Mutating a nanobody against a DUF961 domain-containing protein

The target is a DUF961 domain-containing protein from Bacillota: MKITDLIIDPKSLGSKLWLVEVSPAYEYQNNRRTDTVLGYRYTVALPEKCLEKVNVRIDGEKRMDTPDGYAEVRFDGLEVFIYWSQGQPQVGARAAGVHLVNPKA

The starting nanobody, numbered sequentially rather than by an antibody scheme: QLQLVESGGGLVQAGGSMRLSCAASGSISNYIFGWHRQAPGKQRELVAAIAGGGTNYDDSVKGRFTISRDNTKNTVYLQMNSLKVEDTAVYYCARVTAGGGGLYHYWGQGTQVTVSS

This is the structural model for those sequences.
């Protein structure tokens, strides 16, 4: 079993997810970025994990814009996994959707 | 260049109170700020964070510490009540910004808090 076969419980990110940036996720061919946007990356700060980041990939159209400051969010179908990049383990995430957590509360 | 200057630290008796200030050279609106602390021989840890109307606290300080801000003075505060000897540390203010899928922390110089029994 490879470490990258593991599925991480999303509760490991904590109960509060603070969205700070939405940016395009581009297609790469031959290690070069193309102009093709496959989806969007939702950069989240984790207040319960020392304000460390996790990037959540949602494919397809942009679901919300970069907030003014931050927005508390929740994700539909959040999956958290480990992948190798440049010889280092990295935390990745993907989801099917994203929603504001009660913006009027 | 952004500058963050912490102040308000010093010596305080256990059970006492102290307020730390973090003065920013520019606007603090729309940014995430955190107070962190580092005790000798320990790793730096997040104590409290503030963003918009939201806050978060480490369990060790919940109910005793309050983070707040004054946007007109470009200052973030940490009110510390019921201080314990184990709260002794250098306290650092940090601003967090995003760009290109990353989060970046801009640190102040720190202020020493010493709690004596």
């Amino acid at each position: 079993m490879k470490i990258t076969d593991l599925i991480i419980d999303p509760k490991s990110l904590g109960s509060k997810l603070w969205l700070v940036e939405v940016s395009p996720a581009y297609e790469y061919q031959n290690n070069r970025r193309t102009d093709t946007v496959l989806g969007y990356r939702y950069t989240v700060a984790l207040p319960e994990k020392c304000l460390e980041k996790v990037n959540v990939r949602i494919d397809g159209e942009k679901r919300m814009d970069t907030p003014d400051g931050y927005a508390e969010v929740r994700f539909d179908g959040l999956e958290v996994f480990i992948y190798w990049s440049q010889g280092q383990p990295q935390v990745g995430a993907r989801a099917a959707g994203v929603h504001l957590v009660n913006p009027k509360a | 260049q952004l500058q963050l200057v912490e102040s308000g630290g010093g010596l305080v008796q256990a059970g006492g109170s102290m307020r730390l200030s973090c003065a920013a050279s520019g606007s603090i609106s729309n940014y995430i700020f955190g107070w962190h602390r580092q005790a000798p021989g320990k790793q730096r840890e997040l104590v409290a964070a503030i963003a918009g109307g939201g806050t978060n606290y480490d369990d060790s300080v919940k109910g005793r510490f309050t983070i707040s801000r004054d946007n007109t003075k470009n200052t973030v505060y940490l009110q510390m009540n019921s201080l314990k000897v184990e709260d002794t540390a250098v306290y650092y203010c940090a601003r967090v910004t995003a760009g290109g899928g990353g989060l970046y922390h801009y640190w102040g110089q720190g202020t020493q808090v010493t709690v004596s029994s």

All structures here are predicted, and each effect reflects a computed assessment of the interface, not a measurement.

1. The first design is A51N+V96F. In CDR2, A51 rests against target W18 and Y70, with a backbone hydrogen bond to Y70, while V96 in CDR3 touches target L51. Computed binding falls sharply, so the starting nanobody remains the incumbent. No reliable pose emerges; perhaps these hydrophobic spots lack room for larger side chains, but either mutation could be responsible.

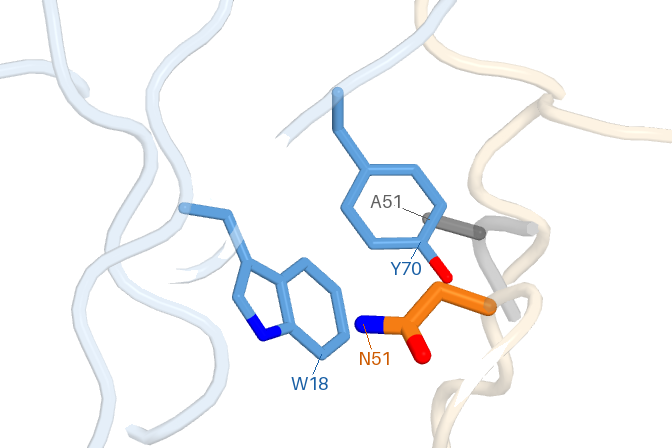
A51N beside target W18 and Y70, with the old side chain gray, the new one orange and target residues blue. Each close-up shows one of several predicted models, with close polar atoms joined by dashes; the text follows the consensus of the predictions, so the two can differ.

2. G54D replaces a CDR2 glycine whose backbone hydrogen-bonds to target Y70. The calculation favors it, and it becomes the incumbent. D54 lies against target W18 and hydrogen-bonds to Y70. The added packing presumably outweighs both the nearby negative charge of target E72 and the loss of binder N30's contact with target D68.

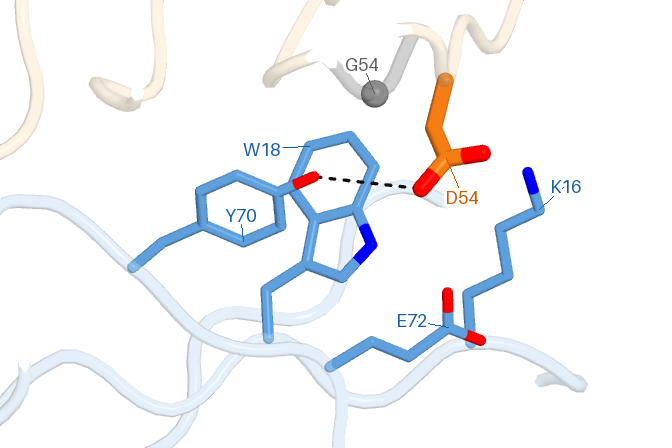
G54D among target K16, W18, Y70 and E72.

3. G52F+A98Y changes a glycine that grazes target Y70 and an alanine seated on target V20 and E21. The pair is far inferior by the score. F52 leans on Y70, while Y98 keeps V20, trades E21 for target A45 and K53, and hydrogen-bonds to the backbone of target L51. A ring at 98 may displace CDR3, though the contacts alone do not explain the drop.

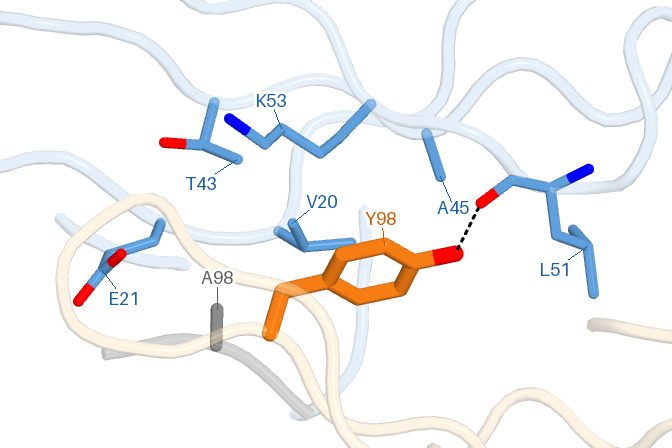
A98Y with target V20, E21, T43, A45, L51 and K53.

4. G102D alters a CDR3 glycine in marginal contact with target E21, T43 and K53. It is expected to hurt. D102 makes a backbone hydrogen bond to K53, which binder V96 and T97 also engage. However, binder A98 leaves target V20 and E21, and binder G101 loses its bond to E21. Aspartate seems to draw the loop into a poorer arrangement.

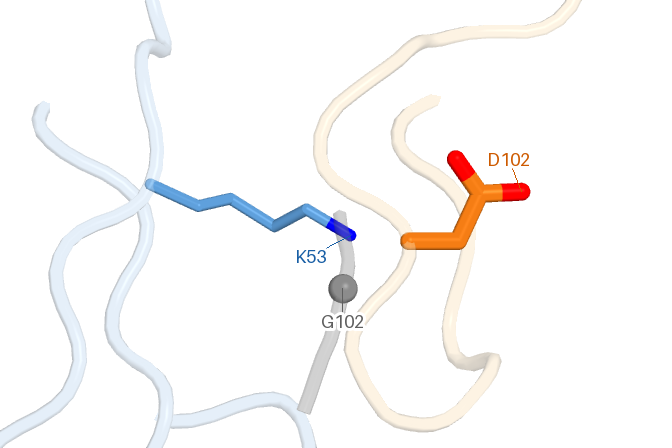
G102D next to target K53.

5. A49R+G102E changes that same glycine and an alanine lying on target W18 and L51. Computed binding holds level, and the incumbent stays. R49 keeps both contacts and reaches target P47, bonding to its backbone, while E102 forms a salt bridge with target K53. These gains may be cancelled by lost hydrogen bonds from binder N56 to P47 and binder D54 to target Y70.

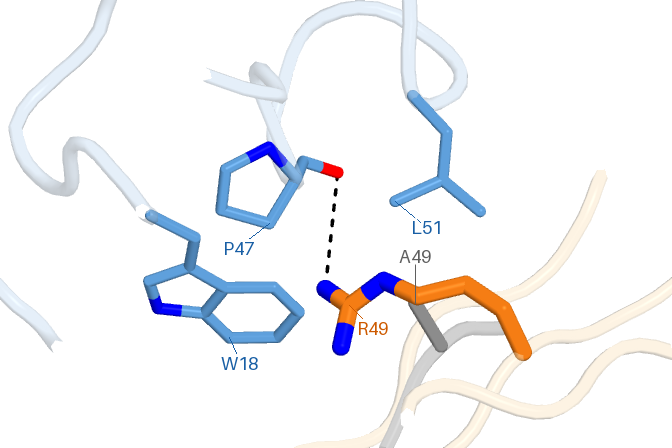
A49R with target W18, P47 and L51.

6. N56L replaces a CDR2 asparagine that touches target P47 and hydrogen-bonds to its backbone. This design is predicted to bind more weakly. Leucine contacts target P47 and L51 but cannot supply the hydrogen bond, a likely cost. Binder A49 also comes away from target W18 and L51.

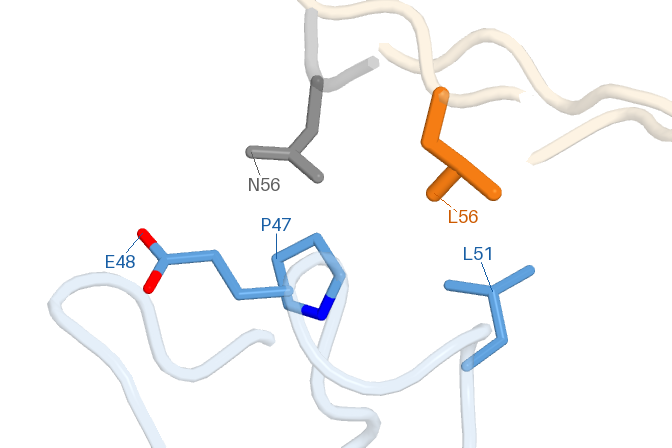
N56L near target P47, E48 and L51.

7. In Y31N+D54W, the original CDR1 tyrosine hydrogen-bonds to target D68 and covers G69, and the aspartate engages target W18 and Y70. Computed binding goes down. N31 only skims target G69 and Y70, while W54 spreads over target K16, W18 and P47 without the Y70 bond. Extra packing apparently cannot make up for the lost hold on the target's 68–70 loop.

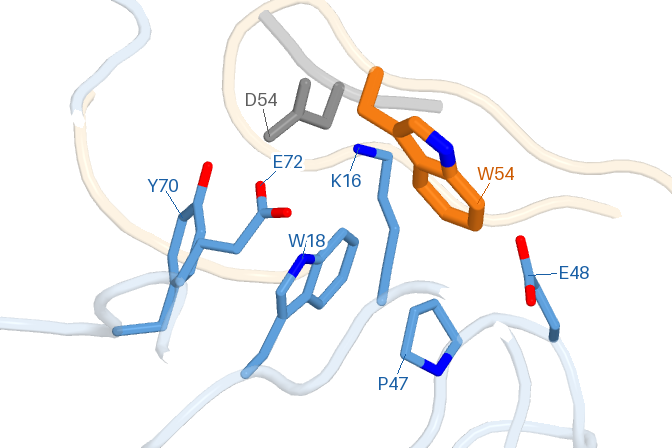
D54W among target K16, W18, P47, E48, Y70 and E72.

8. G99Y+G101D changes two CDR3 glycines: G99 brushes target E21, and the G101 backbone hydrogen-bonds to target E21 and N55. The calculation strongly disfavors the pair. Y99 remains peripheral, and D101 has no lasting contact. Losing those backbone bonds, and placing an acid near E21, could explain it, although the mutations are not separated.

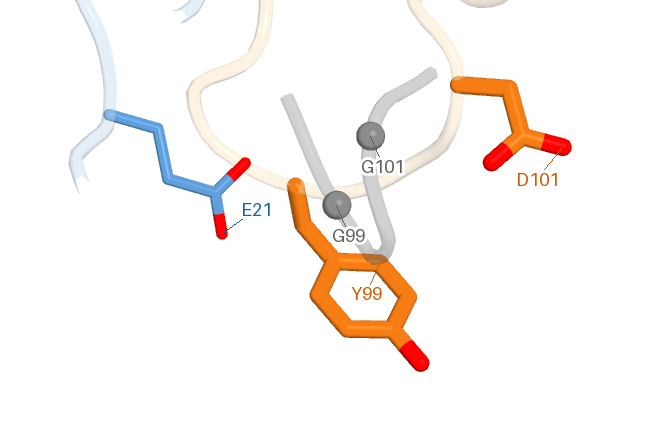
G101D and G99Y with target E21, the old binder overlaid on the new pose.

9. D54Y+L103Y replaces the aspartate at target W18 and Y70 and a CDR3 leucine resting on target A45 and K53. Predicted binding is much weaker. The complex is too uncertain to read contacts from, so crowding by either ring is only a guess.

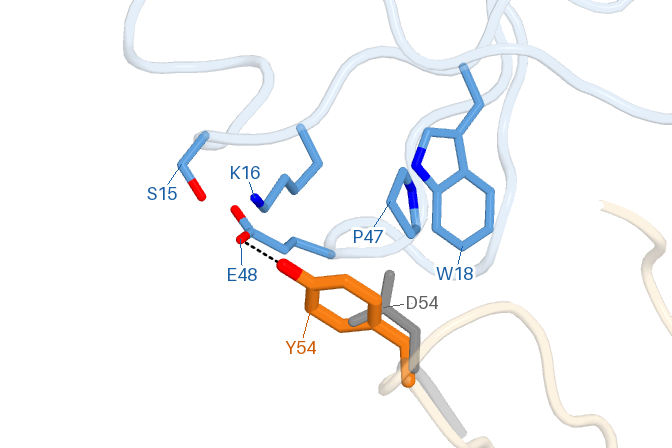
D54Y with target S15, K16, W18, P47 and E48, the old binder overlaid on the new pose.

10. G34E+G99Q adds side chains where G34, in CDR1, just reaches target L51 and G99 just reaches target E21. This is expected to hurt badly, and no dependable binding mode is found. A charge forced against hydrophobic L51 is a plausible but unproven cause.

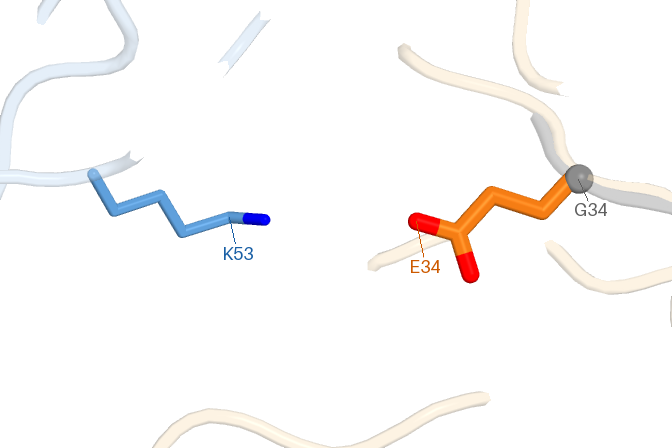
G34E with target K53, the old binder overlaid on the new pose.

11. G102A adds a methyl group to the glycine skirting target E21, T43 and K53. The calculation has no real preference, so the incumbent stands. Alanine hardly meets E21 and K53, suggesting that glycine is dispensable here and that aspartate's penalty comes from its particular chemistry.

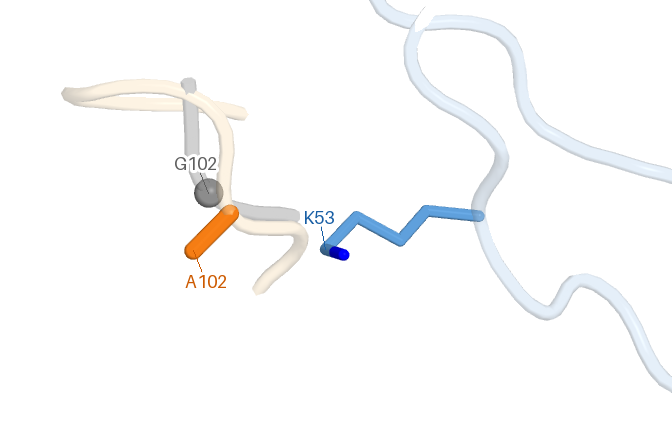
G102A beside target K53.

12. G101N changes only the glycine bonded through its backbone to target E21 and N55. Computed binding drops. N101 finds no stable partner, and its neighbors shift: binder T97 and G99 gain hydrogen bonds, but A98, G100 and L103 lose contacts with target V20, E21 and A45, respectively. Glycine probably permits a backbone shape or close approach that a side chain disrupts.

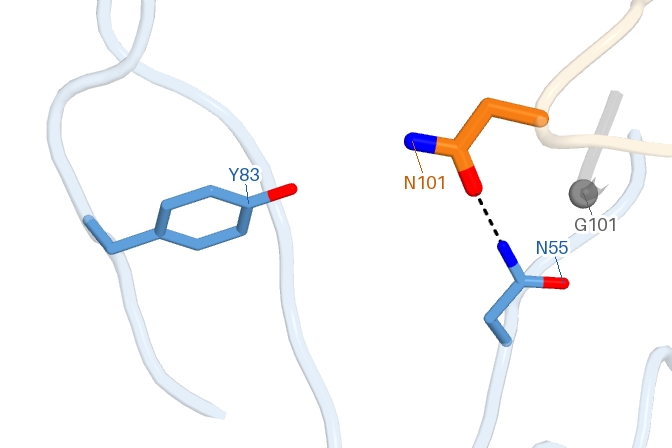
G101N with target N55 and Y83, the old binder overlaid on the new pose.

13. D54S+G102Y replaces the peripheral CDR3 glycine and the aspartate that contacts target W18 and Y70 near E72. The design roughly ties by the score and is not kept. S54 retains W18 and hydrogen-bonds to E72 instead of Y70, perhaps an even exchange. Y102 merely grazes target K53.

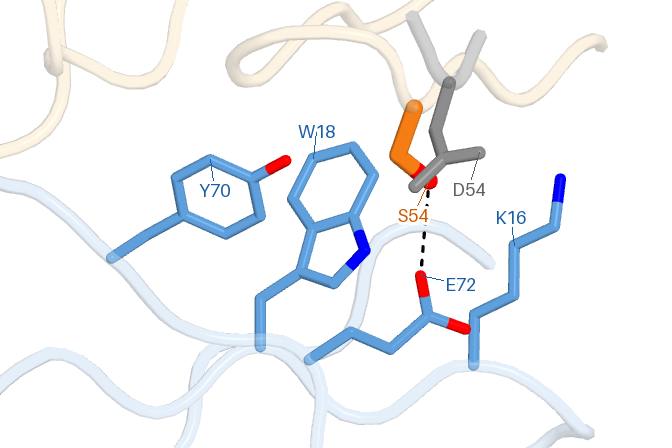
D54S among target K16, W18, Y70 and E72.

14. G52Y+G102Y puts rings on two lightly engaged glycines, one by target Y70 and the other by target E21, T43 and K53. Computed binding is essentially unchanged, and the incumbent remains. Y52 lies against Y70, Y102 adds little, and binder D54 moves its hydrogen bond from Y70 to target W18. Both sites appear to have room, which casts suspicion on A98Y in design 3.

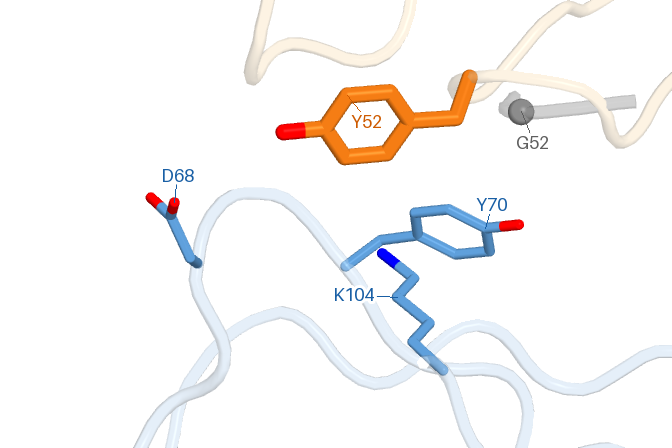
G52Y near target D68, Y70 and K104.

15. G52A+G102D gives those same marginal glycines smaller side chains. The result is far inferior by the score. A52 meets target Y70, but binder D54 loses its bond there. As in design 4, D102 makes a backbone bond to target K53 while binder A98 and G101 release target V20 and E21, respectively. That rearrangement probably hurts again, and G52A seems to compound it.

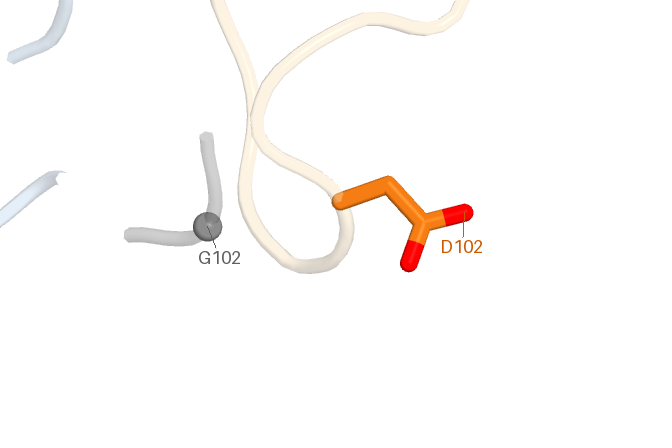
G102D, the old binder overlaid on the new pose, with no target residue near enough to draw.

16. N56H+G99R changes the asparagine bonded to the backbone of target P47 and the glycine brushing target E21. Computed binding goes up, and both mutations join G54D in the incumbent. H56 preserves the P47 bond and packing and extends to target E48, whereas R99 scarcely reaches E21. The contacts point to histidine, but longer-range attraction between arginine and E21 could also contribute.

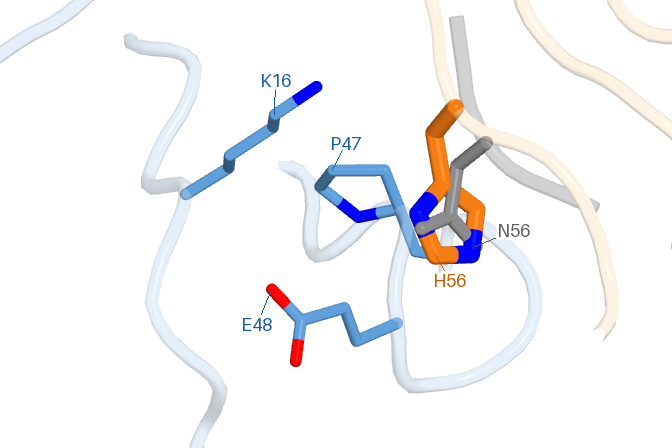
N56H with target K16, P47 and E48.

17. N30Q+H56N lengthens a CDR1 asparagine that now lies on target Y70 and bonds to the backbones of D68 and Y70, and reverts the histidine at target P47 and E48. The calculation disfavors it. Q30 touches D68 without those bonds, and N56 holds P47 but not E48. Either loss could account for the decline.

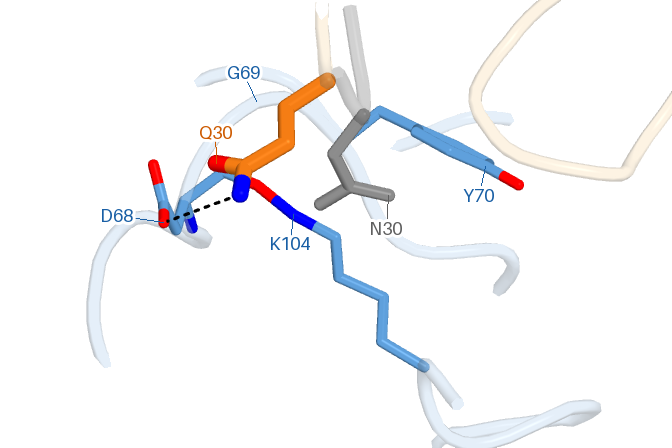
N30Q near target D68, G69, Y70 and K104.

18. G53D+H105F replaces a CDR2 glycine at the edge of target Y70 and a CDR3 histidine resting on target L51. This design is predicted to bind more tightly and becomes the incumbent. F105 stays on L51, plausibly a better hydrophobic match, though binder V96 loses that contact. D53 has no persistent partner, but its neighbor D54 exchanges the Y70 bond for packing and a salt bridge with target K16. Neither mutation can be credited alone.

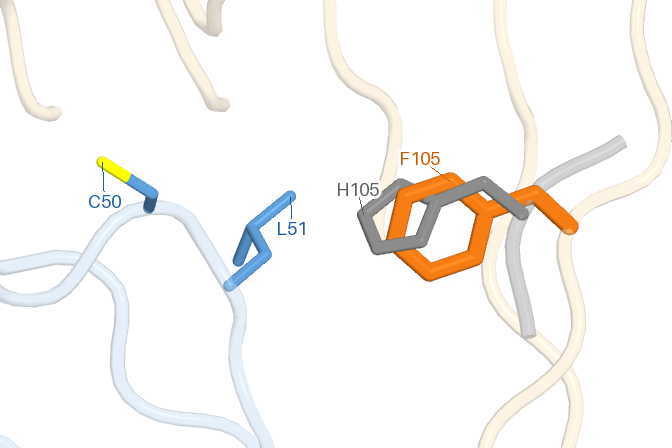
H105F beside target C50 and L51.

The best design overall carries G53D+G54D+N56H+G99R+H105F, has a confidently modelled interface, and is far superior to the start by the score: QLQLVESGGGLVQAGGSMRLSCAASGSISNYIFGWHRQAPGKQRELVAAIAGDDTHYDDSVKGRFTISRDNTKNTVYLQMNSLKVEDTAVYYCARVTARGGGLYFYWGQGTQVTVSS

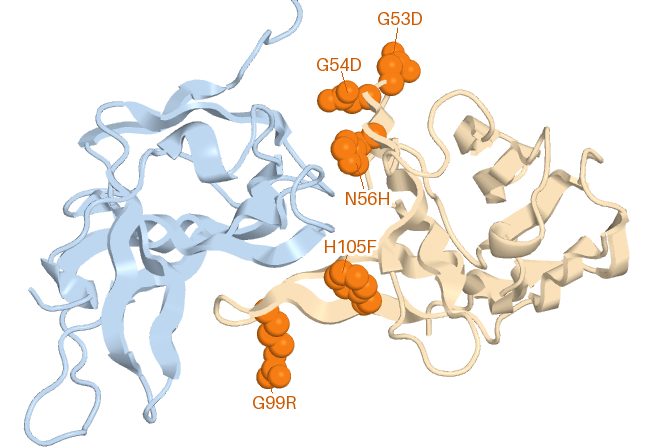
The final complex, with the target pale blue, the binder pale orange and side chains that differ from the start as orange spheres.

The predictions favor a binder that covers target W18, L51 and Y70 with hydrophobic side chains, here I32, L46, A49, A51 and F105. Around these, they favor hydrogen bonds from binder N30 and Y31 to the target's 68–70 loop, and a donor at binder 56, such as histidine, for the backbone of target P47. At binder 54, a small polar residue against target W18 suits the site; aspartate is the only gain shown by a single mutation.

In CDR3, the predictions favor keeping a small A98 on target V20 and E21, L103 on target A45 and K53, and glycines at 100 and 101, whose backbones together bond to target E21, R41 and N55. Binder 102 accepts several side chains without evident benefit. Aspartate there, asparagine at 101 and leucine at 56 are each disfavored alone. Larger residues at binder 34, 51, 96, 98 and 103, and aromatics at 54, also look best avoided, though that evidence comes only from paired mutations.